# Shaping a minibinder against ArdA

A phenylalanine sits on a helix of the antirestriction protein ArdA, in a site that mixes nonpolar and charged side chains. Here a 90-residue helical minibinder is varied against that site. All structures and changes in binding are computed predictions, not measurements.

Target sequence: MEECSVLIETTKSAEDKTSRWFDLPIDYELFRDLLGVEADSNDYQITDMKLPFAGDIVRTTSVRRLNKLYFAYTDLSPEVQQAYKELIPYCGGVEDLLQKSEEFLFYPECHNIMDVARYRLEHNIEFSALSEKGKKYFNLEAYAHELEEKGRYALCNNGMFKL

Starting binder: GKERLEEAFRKMRRRSSRAAEAAQRAAKKVGSEEAQEELRRFRQQVSAVVAKYTQIVLETPGINLDDALDKFMFEVIMLMKAFMKKMRAL

Folding the sequences together gives this model.
């Protein structure tokens, strides 16, 4: 499980300012005990972070919102997490990626649409049932072209995703 | 409604299944009898959390399902963190 943390400081004057690192998810009671402010208040800001979903976070993001973003991230499949940087630009944030990724298809170690076509045929019962002559005359390039016309594919570090 | 309840249960089942799969992979990497014992304990703990929140969701009229799911997720994740810490120590 990937460790995620945020630096949170109170919005008090410089003499009274308190700042602490918190591992996600944040316990509300511990937060109050350590910073002296309520998690559901506006009395703190996020000033630094060590996590992959920084694009979803602004200085005034609440502790409750941080936890929800973290929950969404941890609910991503391992292959989507590994490709997070490459997949997130297609989405409006980690929650949107989680929702959309339920319909993704993952093609491990594939580098182009021809690889995807081969992968699908290797796992296709009807194709496997063809004679060797039937397999030899199968038009892989036409099949690959049709796949690409009917769907969107993203090339990632671990393979390809059909979006 | 009934559709929202079914969705909440589906989300809890999916999270618990993913947690169990991740825990099993980690225990397999360690490969010891102690890791398998901790895996059994972890599975029991996750089952208890699922049962707890299933009861809460079914027996609390007007419950905020998003809040219940957040608390469920918090507890499962904390169990997973504790389990992974034990796996690193073995």
């Amino acid at each position: 499980m990937e460790e995620c943390s945020v630096l949170i400081e109170t919005t008090k004057s410089a003499e009274d300012k308190t700042s602490r690192w918190f591992d996600l998810p944040i316990d509300y009671e511990l937060f109050r005990d350590l910073l002296g402010v309520e998690a559901d208040s506006n009395d703190y800001q996020i000033t630094d972070m060590k996590l992959p979903f920084a694009g979803d976070i602004v200085r005034t993001t609440s502790v409750r919102r941080l936890n929800k973003l973290y929950f969404a991230y941890t609910d991503l499949s391992p292959e989507v997490q590994q490709a997070y940087k490459e997949l997130i630009p297609y989405c409006g944030g980690v929650e949107d990626l989680l929702q959309k990724s339920e319909e993704f298809l993952f093609y491990p170690e594939c580098h182009n649409i021809m690889d995807v076509a081969r992968y699908r045929l290797e796992h296709n019962i009807e194709f496997s049932a063809l004679s060797e002559k039937g397999k030899k005359y199968f038009n892989l390039e036409a099949y690959a072209h049709e796949l690409e016309e009917k769907g969107r594919y993203a090339l990632c570090n671990n393979g390809m995703f059909k979006l | 409604g009934k559709e929202r309840l079914e969705e909440a249960f589906r989300k809890m089942r999916r999270r618990s299944s993913r947690a169990a799969e991740a825990a099993q992979r980690a225990a397999k990497k360690v490969g010891s009898e102690e890791a398998q014992e901790e895996l059994r304990r972890f599975r029991q703990q996750v089952s208890a959390v699922v049962a707890k929140y299933t009861q809460i969701v079914l027996e609390t009229p007007g419950i905020n399902l998003d809040d219940a799911l957040d608390k469920f997720m918090f507890e499962v994740i904390m169990l997973m963190k504790a389990f992974m810490k034990k796996m690193r120590a073995l």

Every substitution is in the binder, and each design is made from and compared with the best design so far.

## 1. Met73 to Val, Phe74 to Glu

Problem: Met73 touches the target's Phe71, while Phe74 lies against its Pro25, Ile26, Asp27 and Phe71. Does changing Met73 to Val and Phe74 to Glu strengthen binding?

Solution: No, predicted binding gets far weaker, and the binder cannot be placed reliably. Glutamate probably suits this largely nonpolar patch poorly, especially beside the target's acidic Asp27, though valine may contribute.

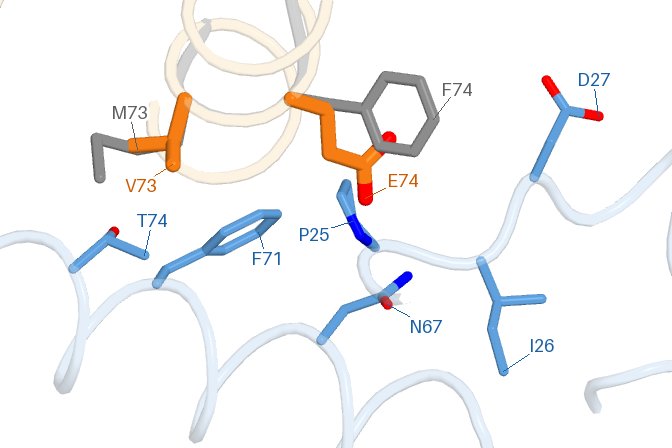
Met73 to Val and Phe74 to Glu, overlaid on the earlier pose near target Pro25, Asp27 and Phe71, with old side chains gray, new ones orange and target residues blue. The close-ups each come from a single predicted structure, whose polar contacts are dashed; the description keeps to bonds found in a majority of the models.

## 2. Ile77 to Gln

Problem: Ile77 nestles among the target's Pro25, Tyr70, Phe71 and Thr74. Could Ile77 to Gln weaken the interaction?

Solution: Yes, it is predicted to weaken it greatly. No dependable binding arrangement emerges, probably because a polar amide gives up water here without finding good hydrogen-bond partners.

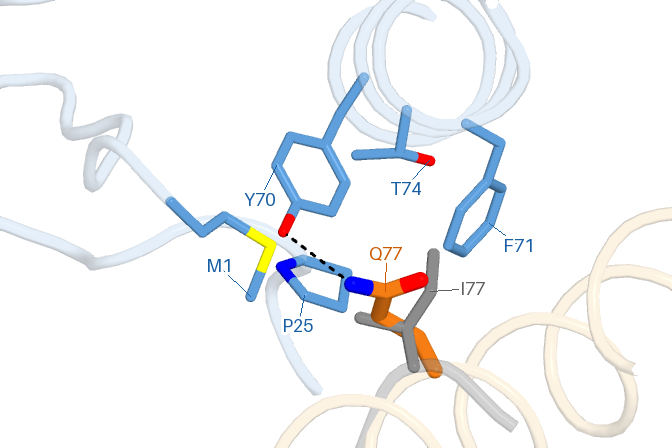
Ile77 to Gln among target Pro25, Tyr70, Phe71 and Thr74.

## 3. Arg14 to Glu, Met80 to Leu

Problem: Arg14 forms a salt bridge with target Glu102, and Met80 touches target Met1. Does changing Arg14 to Glu and Met80 to Leu weaken binding?

Solution: Yes, in the prediction it does. Leu80 still meets Met1, but Glu14 has no lasting contact, and the binder's Arg15 loses its hydrogen bond to the backbone of target Thr74. Charge reversal is the likelier cause, though it is not tested alone.

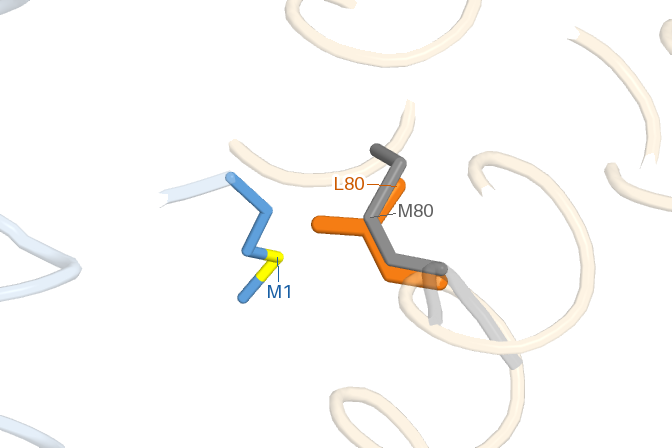
Met80 to Leu beside target Met1.

## 4. Met73 to Gln, Ile77 to Val

Problem: Both residues touch the target's Phe71, and Ile77 also reaches its Pro25, Tyr70 and Thr74. If we change Met73 to Gln and Ile77 to Val, do we lose affinity?

Solution: Yes, predicted affinity falls. Gln73 keeps Phe71 and adds hydrogen bonds to target Thr74 and Asp75, but Val77 no longer reaches Thr74, and the binder's Arg18 loses its salt bridge to Asp75. The new bonds apparently cannot offset the losses.

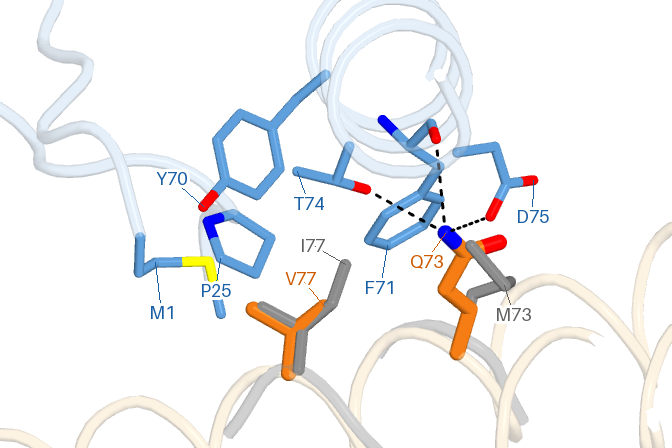
Met73 to Gln and Ile77 to Val near target Pro25, Phe71, Thr74 and Asp75.

## 5. Arg14 to Lys, Phe74 to Tyr

Problem: Arg14 pairs with target Glu102, and Phe74 spans target Pro25, Ile26, Asp27 and Phe71. Does the variant with Arg14 to Lys and Phe74 to Tyr weaken or strengthen the association?

Solution: It weakens the modelled association. Lys14 keeps the salt bridge, but Tyr74 loses Ile26 and Phe71, suggesting that the added hydroxyl displaces the ring. Lysine may also play a part.

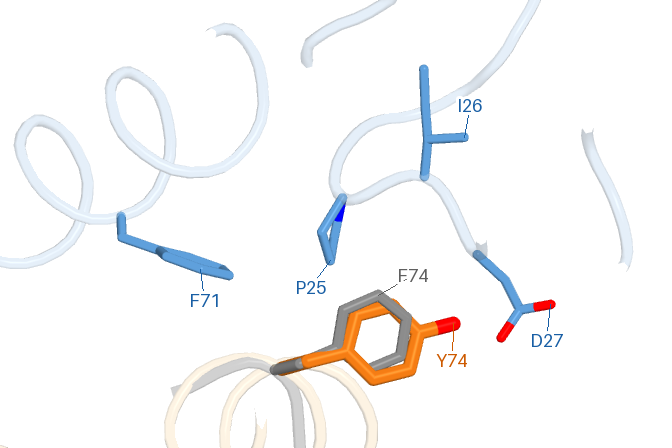
Phe74 to Tyr beside target Pro25, Ile26, Asp27 and Phe71.

## 6. Asp70 to Glu

Problem: Asp70 touches the target's Phe71 and forms a salt bridge with its Lys68. Does Asp70 to Glu strengthen binding?

Solution: Yes, it strengthens predicted binding and is carried forward. Glu70 trades those contacts for a salt bridge with target Arg64, plausibly through its longer reach. Elsewhere, the binder's Arg10 pairs with target Glu102, and its Arg14 settles against target Asp75 and Leu98.

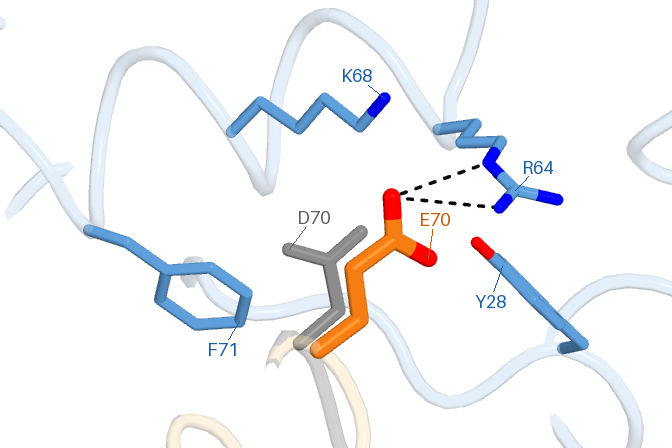
Asp70 to Glu near target Arg64, Lys68 and Phe71.

## 7. Arg18 to Ser, Arg25 to Tyr

Problem: Arg18 hydrogen-bonds to the backbone of target Asp75 and lies along Asp75, Leu76 and Ser77, while Arg25 grazes target Pro78. Could Arg18 to Ser with Arg25 to Tyr weaken the interaction?

Solution: Yes, a large weakening is expected. Ser18 keeps only the hydrogen bond, Tyr25 finds no stable partner, and the binder's Arg10 and Arg14 lose salt bridges. Serine may be too short to brace the first helix against this loop.

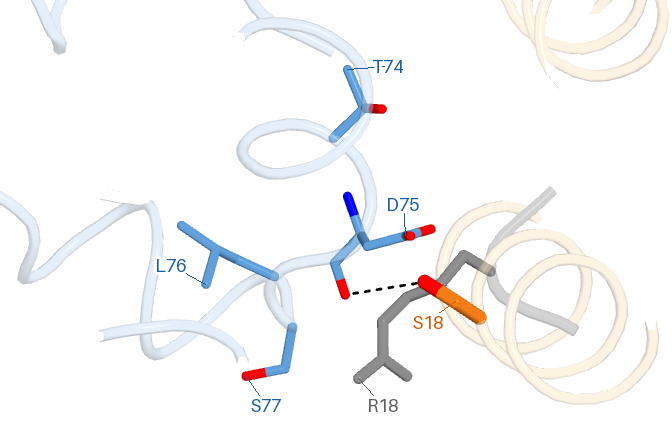
Arg18 to Ser beside target Asp75, Leu76 and Ser77.

## 8. Met73 to Gln, Met78 to Leu

Problem: Met73 rests on target Phe71, and Met78 on target Pro25. Does changing Met73 to Gln and Met78 to Leu weaken binding?

Solution: Yes, computed binding drops sharply. Gln73 stays on Phe71, but Leu78 loses Pro25, perhaps because branched leucine lacks methionine's reach. Either substitution could account for the drop.

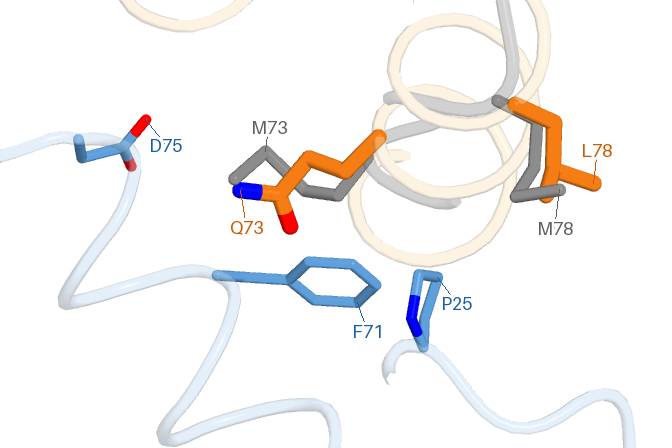
Met73 to Gln and Met78 to Leu near target Pro25, Phe71 and Asp75.

## 9. Arg25 to Lys, Ile77 to Arg

Problem: Arg25 only brushes target Pro78, whereas Ile77 sits against target Pro25, Tyr70 and Phe71. If we change Arg25 to Lys and Ile77 to Arg, do we lose affinity?

Solution: Yes, predicted affinity falls steeply, and the binder's placement becomes uncertain. A long, charged side chain in that nonpolar cluster is a likelier cause than the conservative change at the edge.

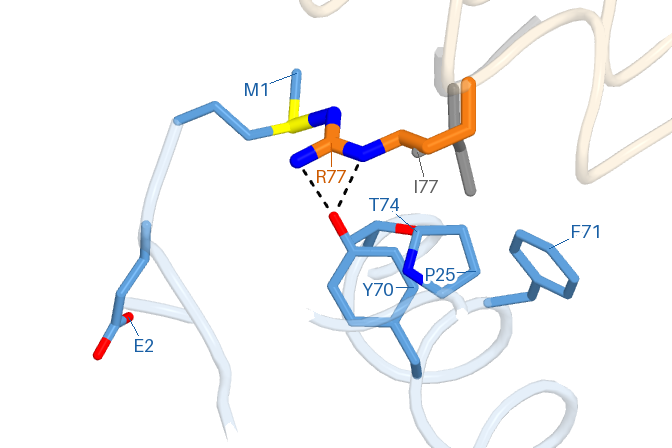
Ile77 to Arg among target Pro25, Tyr70 and Phe71.

## 10. Met73 to Gln

Problem: Met73 lies against target Phe71. Does the variant with Met73 to Gln alone weaken or strengthen the association?

Solution: It greatly weakens the predicted association. Gln73 still touches Phe71, but the binder's Arg10 and Arg14 lose their salt bridges to target Glu102 and Asp75, respectively. In this setting, glutamine may shift how the first helix sits.

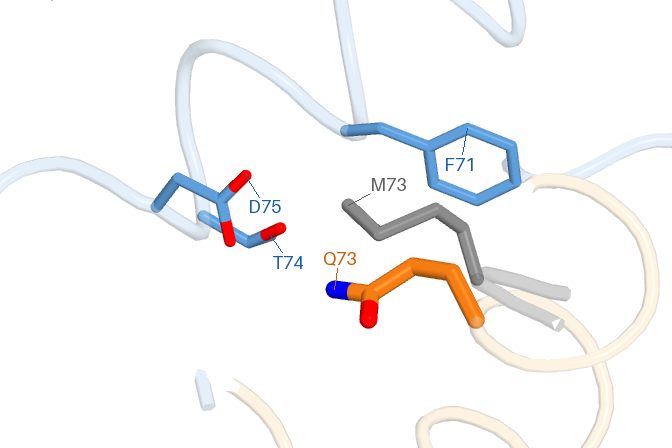
Met73 to Gln beside target Phe71, Thr74 and Asp75.

## 11. Arg18 to Lys, Asp67 to Ile

Problem: Arg18 runs along target Asp75, Leu76 and Ser77, and Asp67 pairs with target Arg64. Does changing Arg18 to Lys and Asp67 to Ile strengthen binding?

Solution: No, modelled binding gets weaker. Lys18 gains a salt bridge to Asp75 but leaves Leu76 and Ser77, while uncharged Ile67 merely skims Arg64. Both losses may matter.

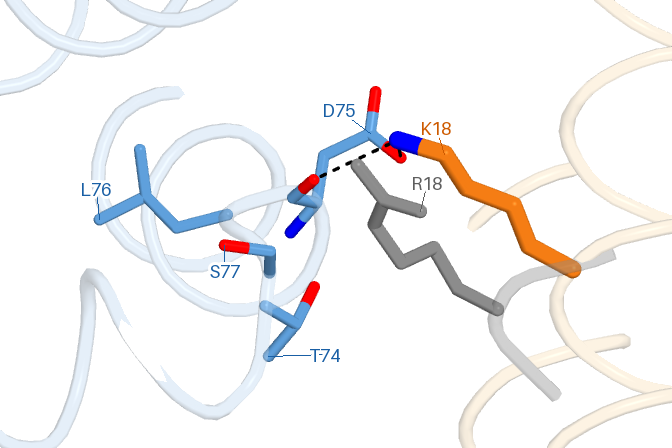
Arg18 to Lys beside target Asp75, Leu76 and Ser77.

## 12. Arg15 to Thr, Met80 to Leu

Problem: Arg15 hydrogen-bonds to the target's Thr74 and forms a salt bridge with its Asp75, while Met80 touches its Met1. Could Arg15 to Thr with Met80 to Leu weaken the interaction?

Solution: Unlikely; the pair is predicted to strengthen it, and both are kept. Thr15 hydrogen-bonds to Asp75, Leu80 stays on Met1, and the binder's Ile77 regains target Thr74. A smaller residue at 15 may ease crowding, but neither substitution is tested alone.

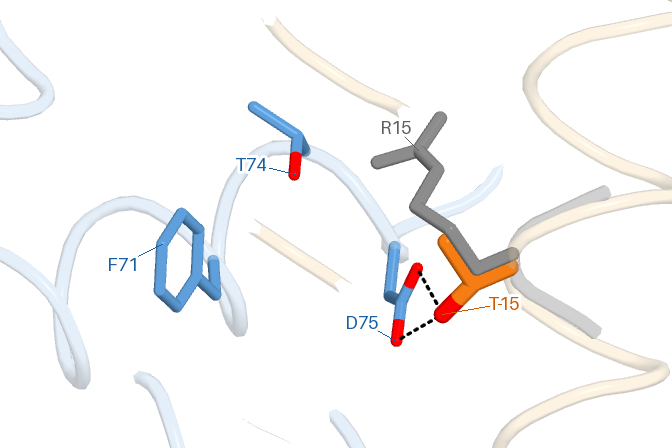
Arg15 to Thr near target Phe71, Thr74 and Asp75.

## 13. Arg4 to Glu

Problem: Arg4, on the first helix, makes no lasting contact with the target. Does Arg4 to Glu weaken binding?

Solution: No, predicted binding looks about the same, and the substitution is not kept. Glu4 also stays clear of the target, which probably explains why the charge matters little here.

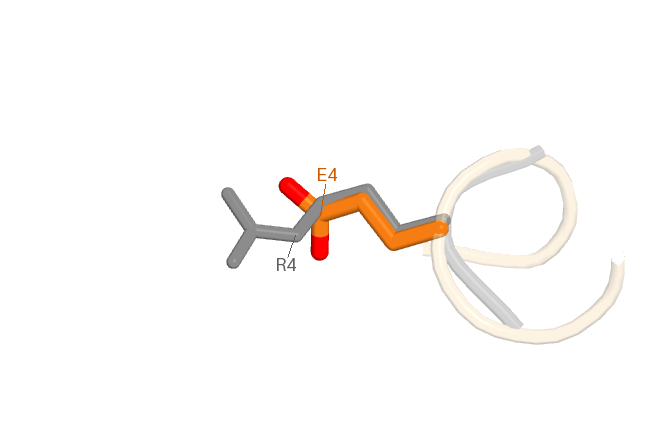
Arg4 to Glu, with no target residue near enough to draw.

## 14. Arg10 to Ile, Glu70 to Arg

Problem: Arg10 pairs with target Glu102, and Glu70 now pairs with both target Arg64 and Lys68. If we change Arg10 to Ile and Glu70 to Arg, do we lose affinity?

Solution: Yes, computed affinity falls a long way, with no trustworthy model of the complex. Neither new residue can make the old salt bridges, and Arg70 probably repels the target's basic patch.

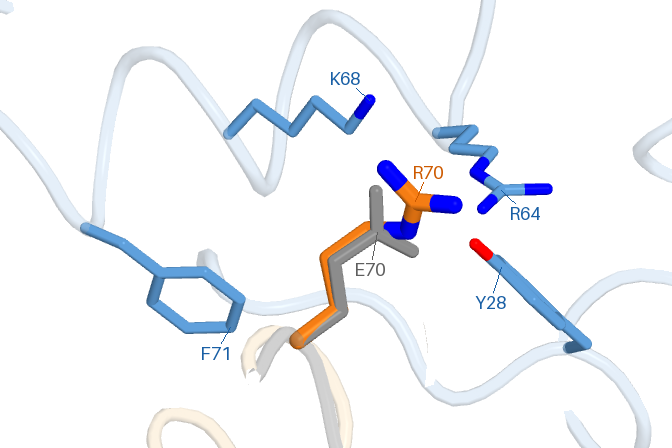
Glu70 to Arg, overlaid on the earlier pose near target Arg64 and Lys68.

## 15. Phe74 to Ala

Problem: Phe74 covers target Pro25, Ile26, Asp27 and Phe71. Does the Phe74 to Ala variant weaken or strengthen the association?

Solution: It severely weakens the predicted association, leaving the binder without a well-defined position. A methyl group presumably cannot fill the space that the ring occupies between the target's loop and helix.

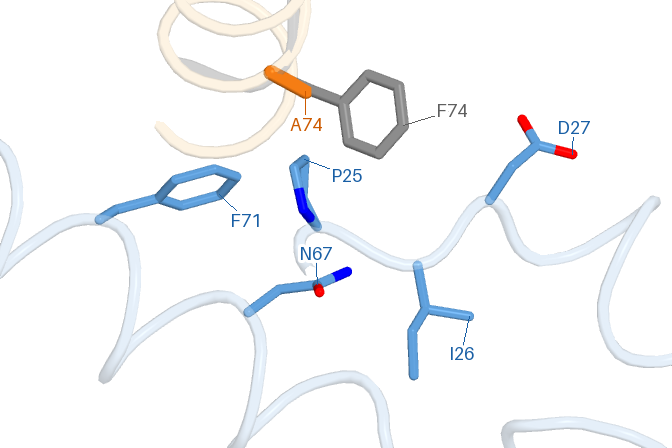
Phe74 to Ala, overlaid on the earlier pose near target Pro25, Ile26, Asp27 and Phe71.

## 16. Arg4 to Glu, Met73 to Gln

Problem: Arg4 has no stable partner on the target, and Met73 touches target Phe71. Does changing Arg4 to Glu and Met73 to Gln strengthen binding?

Solution: Yes, it strengthens predicted binding, and both are kept. Glu4 remains off the interface and Gln73 stays on Phe71, so the contacts do not explain the gain. Because Gln73 fares badly in design 10, its effect seems to depend on its company, now including Glu4, Thr15 and Leu80.

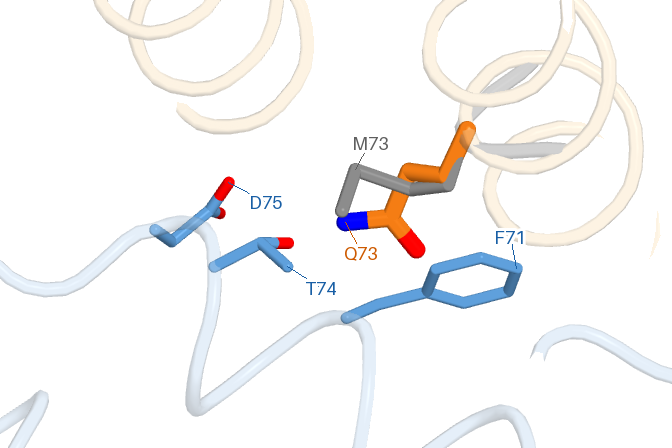
Met73 to Gln near target Phe71, Thr74 and Asp75.

## What ArdA wants from a binder

Design 16 is the best overall, with far stronger predicted binding than the start and a confidently modelled interface. It carries Arg4 to Glu, Arg15 to Thr, Asp70 to Glu, Met73 to Gln and Met80 to Leu.

Final binder: GKEELEEAFRKMRRTSSRAAEAAQRAAKKVGSEEAQEELRRFRQQVSAVVAKYTQIVLETPGINLDDALEKFQFEVIMLLKAFMKKMRAL

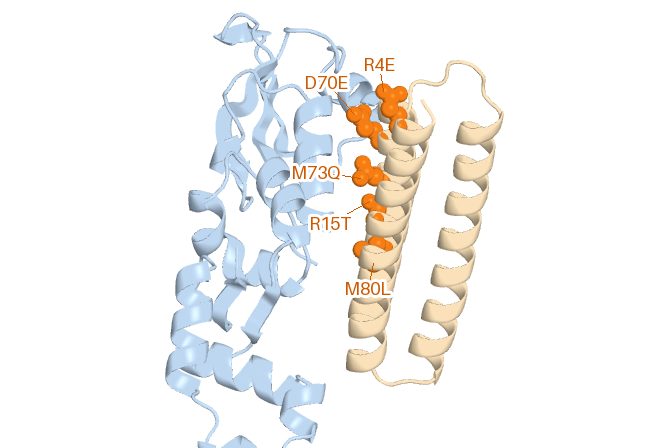
The final complex, with the target pale blue, the binder pale orange and side chains that differ from the start as orange spheres.

The predictions favor a nonpolar center on the binder's third helix, with Phe74 and Ile77 against target Pro25 and Phe71. Beside them, Met78 touches target Pro25, while Leu80, Lys81 and Met84 gather around target Met1. Smaller, more polar or charged replacements at binder positions 74 and 77 are best avoided.

Around that center, they favor complementary charges. The binder's Asp67 and Glu70 face the target's Arg64 and Lys68, with glutamate preferred over aspartate at 70. On the first helix, Arg10, Arg14 and Arg18 engage target Glu102 and the stretch from Asp75 to Ser77, while a small polar threonine serves at 15. Designs that remove or reverse these charges, or swap in lysine, fare worse, though each also carries a second substitution. Glutamine at binder position 73 is favored only in the final combination, so it should be judged with the rest of the sequence.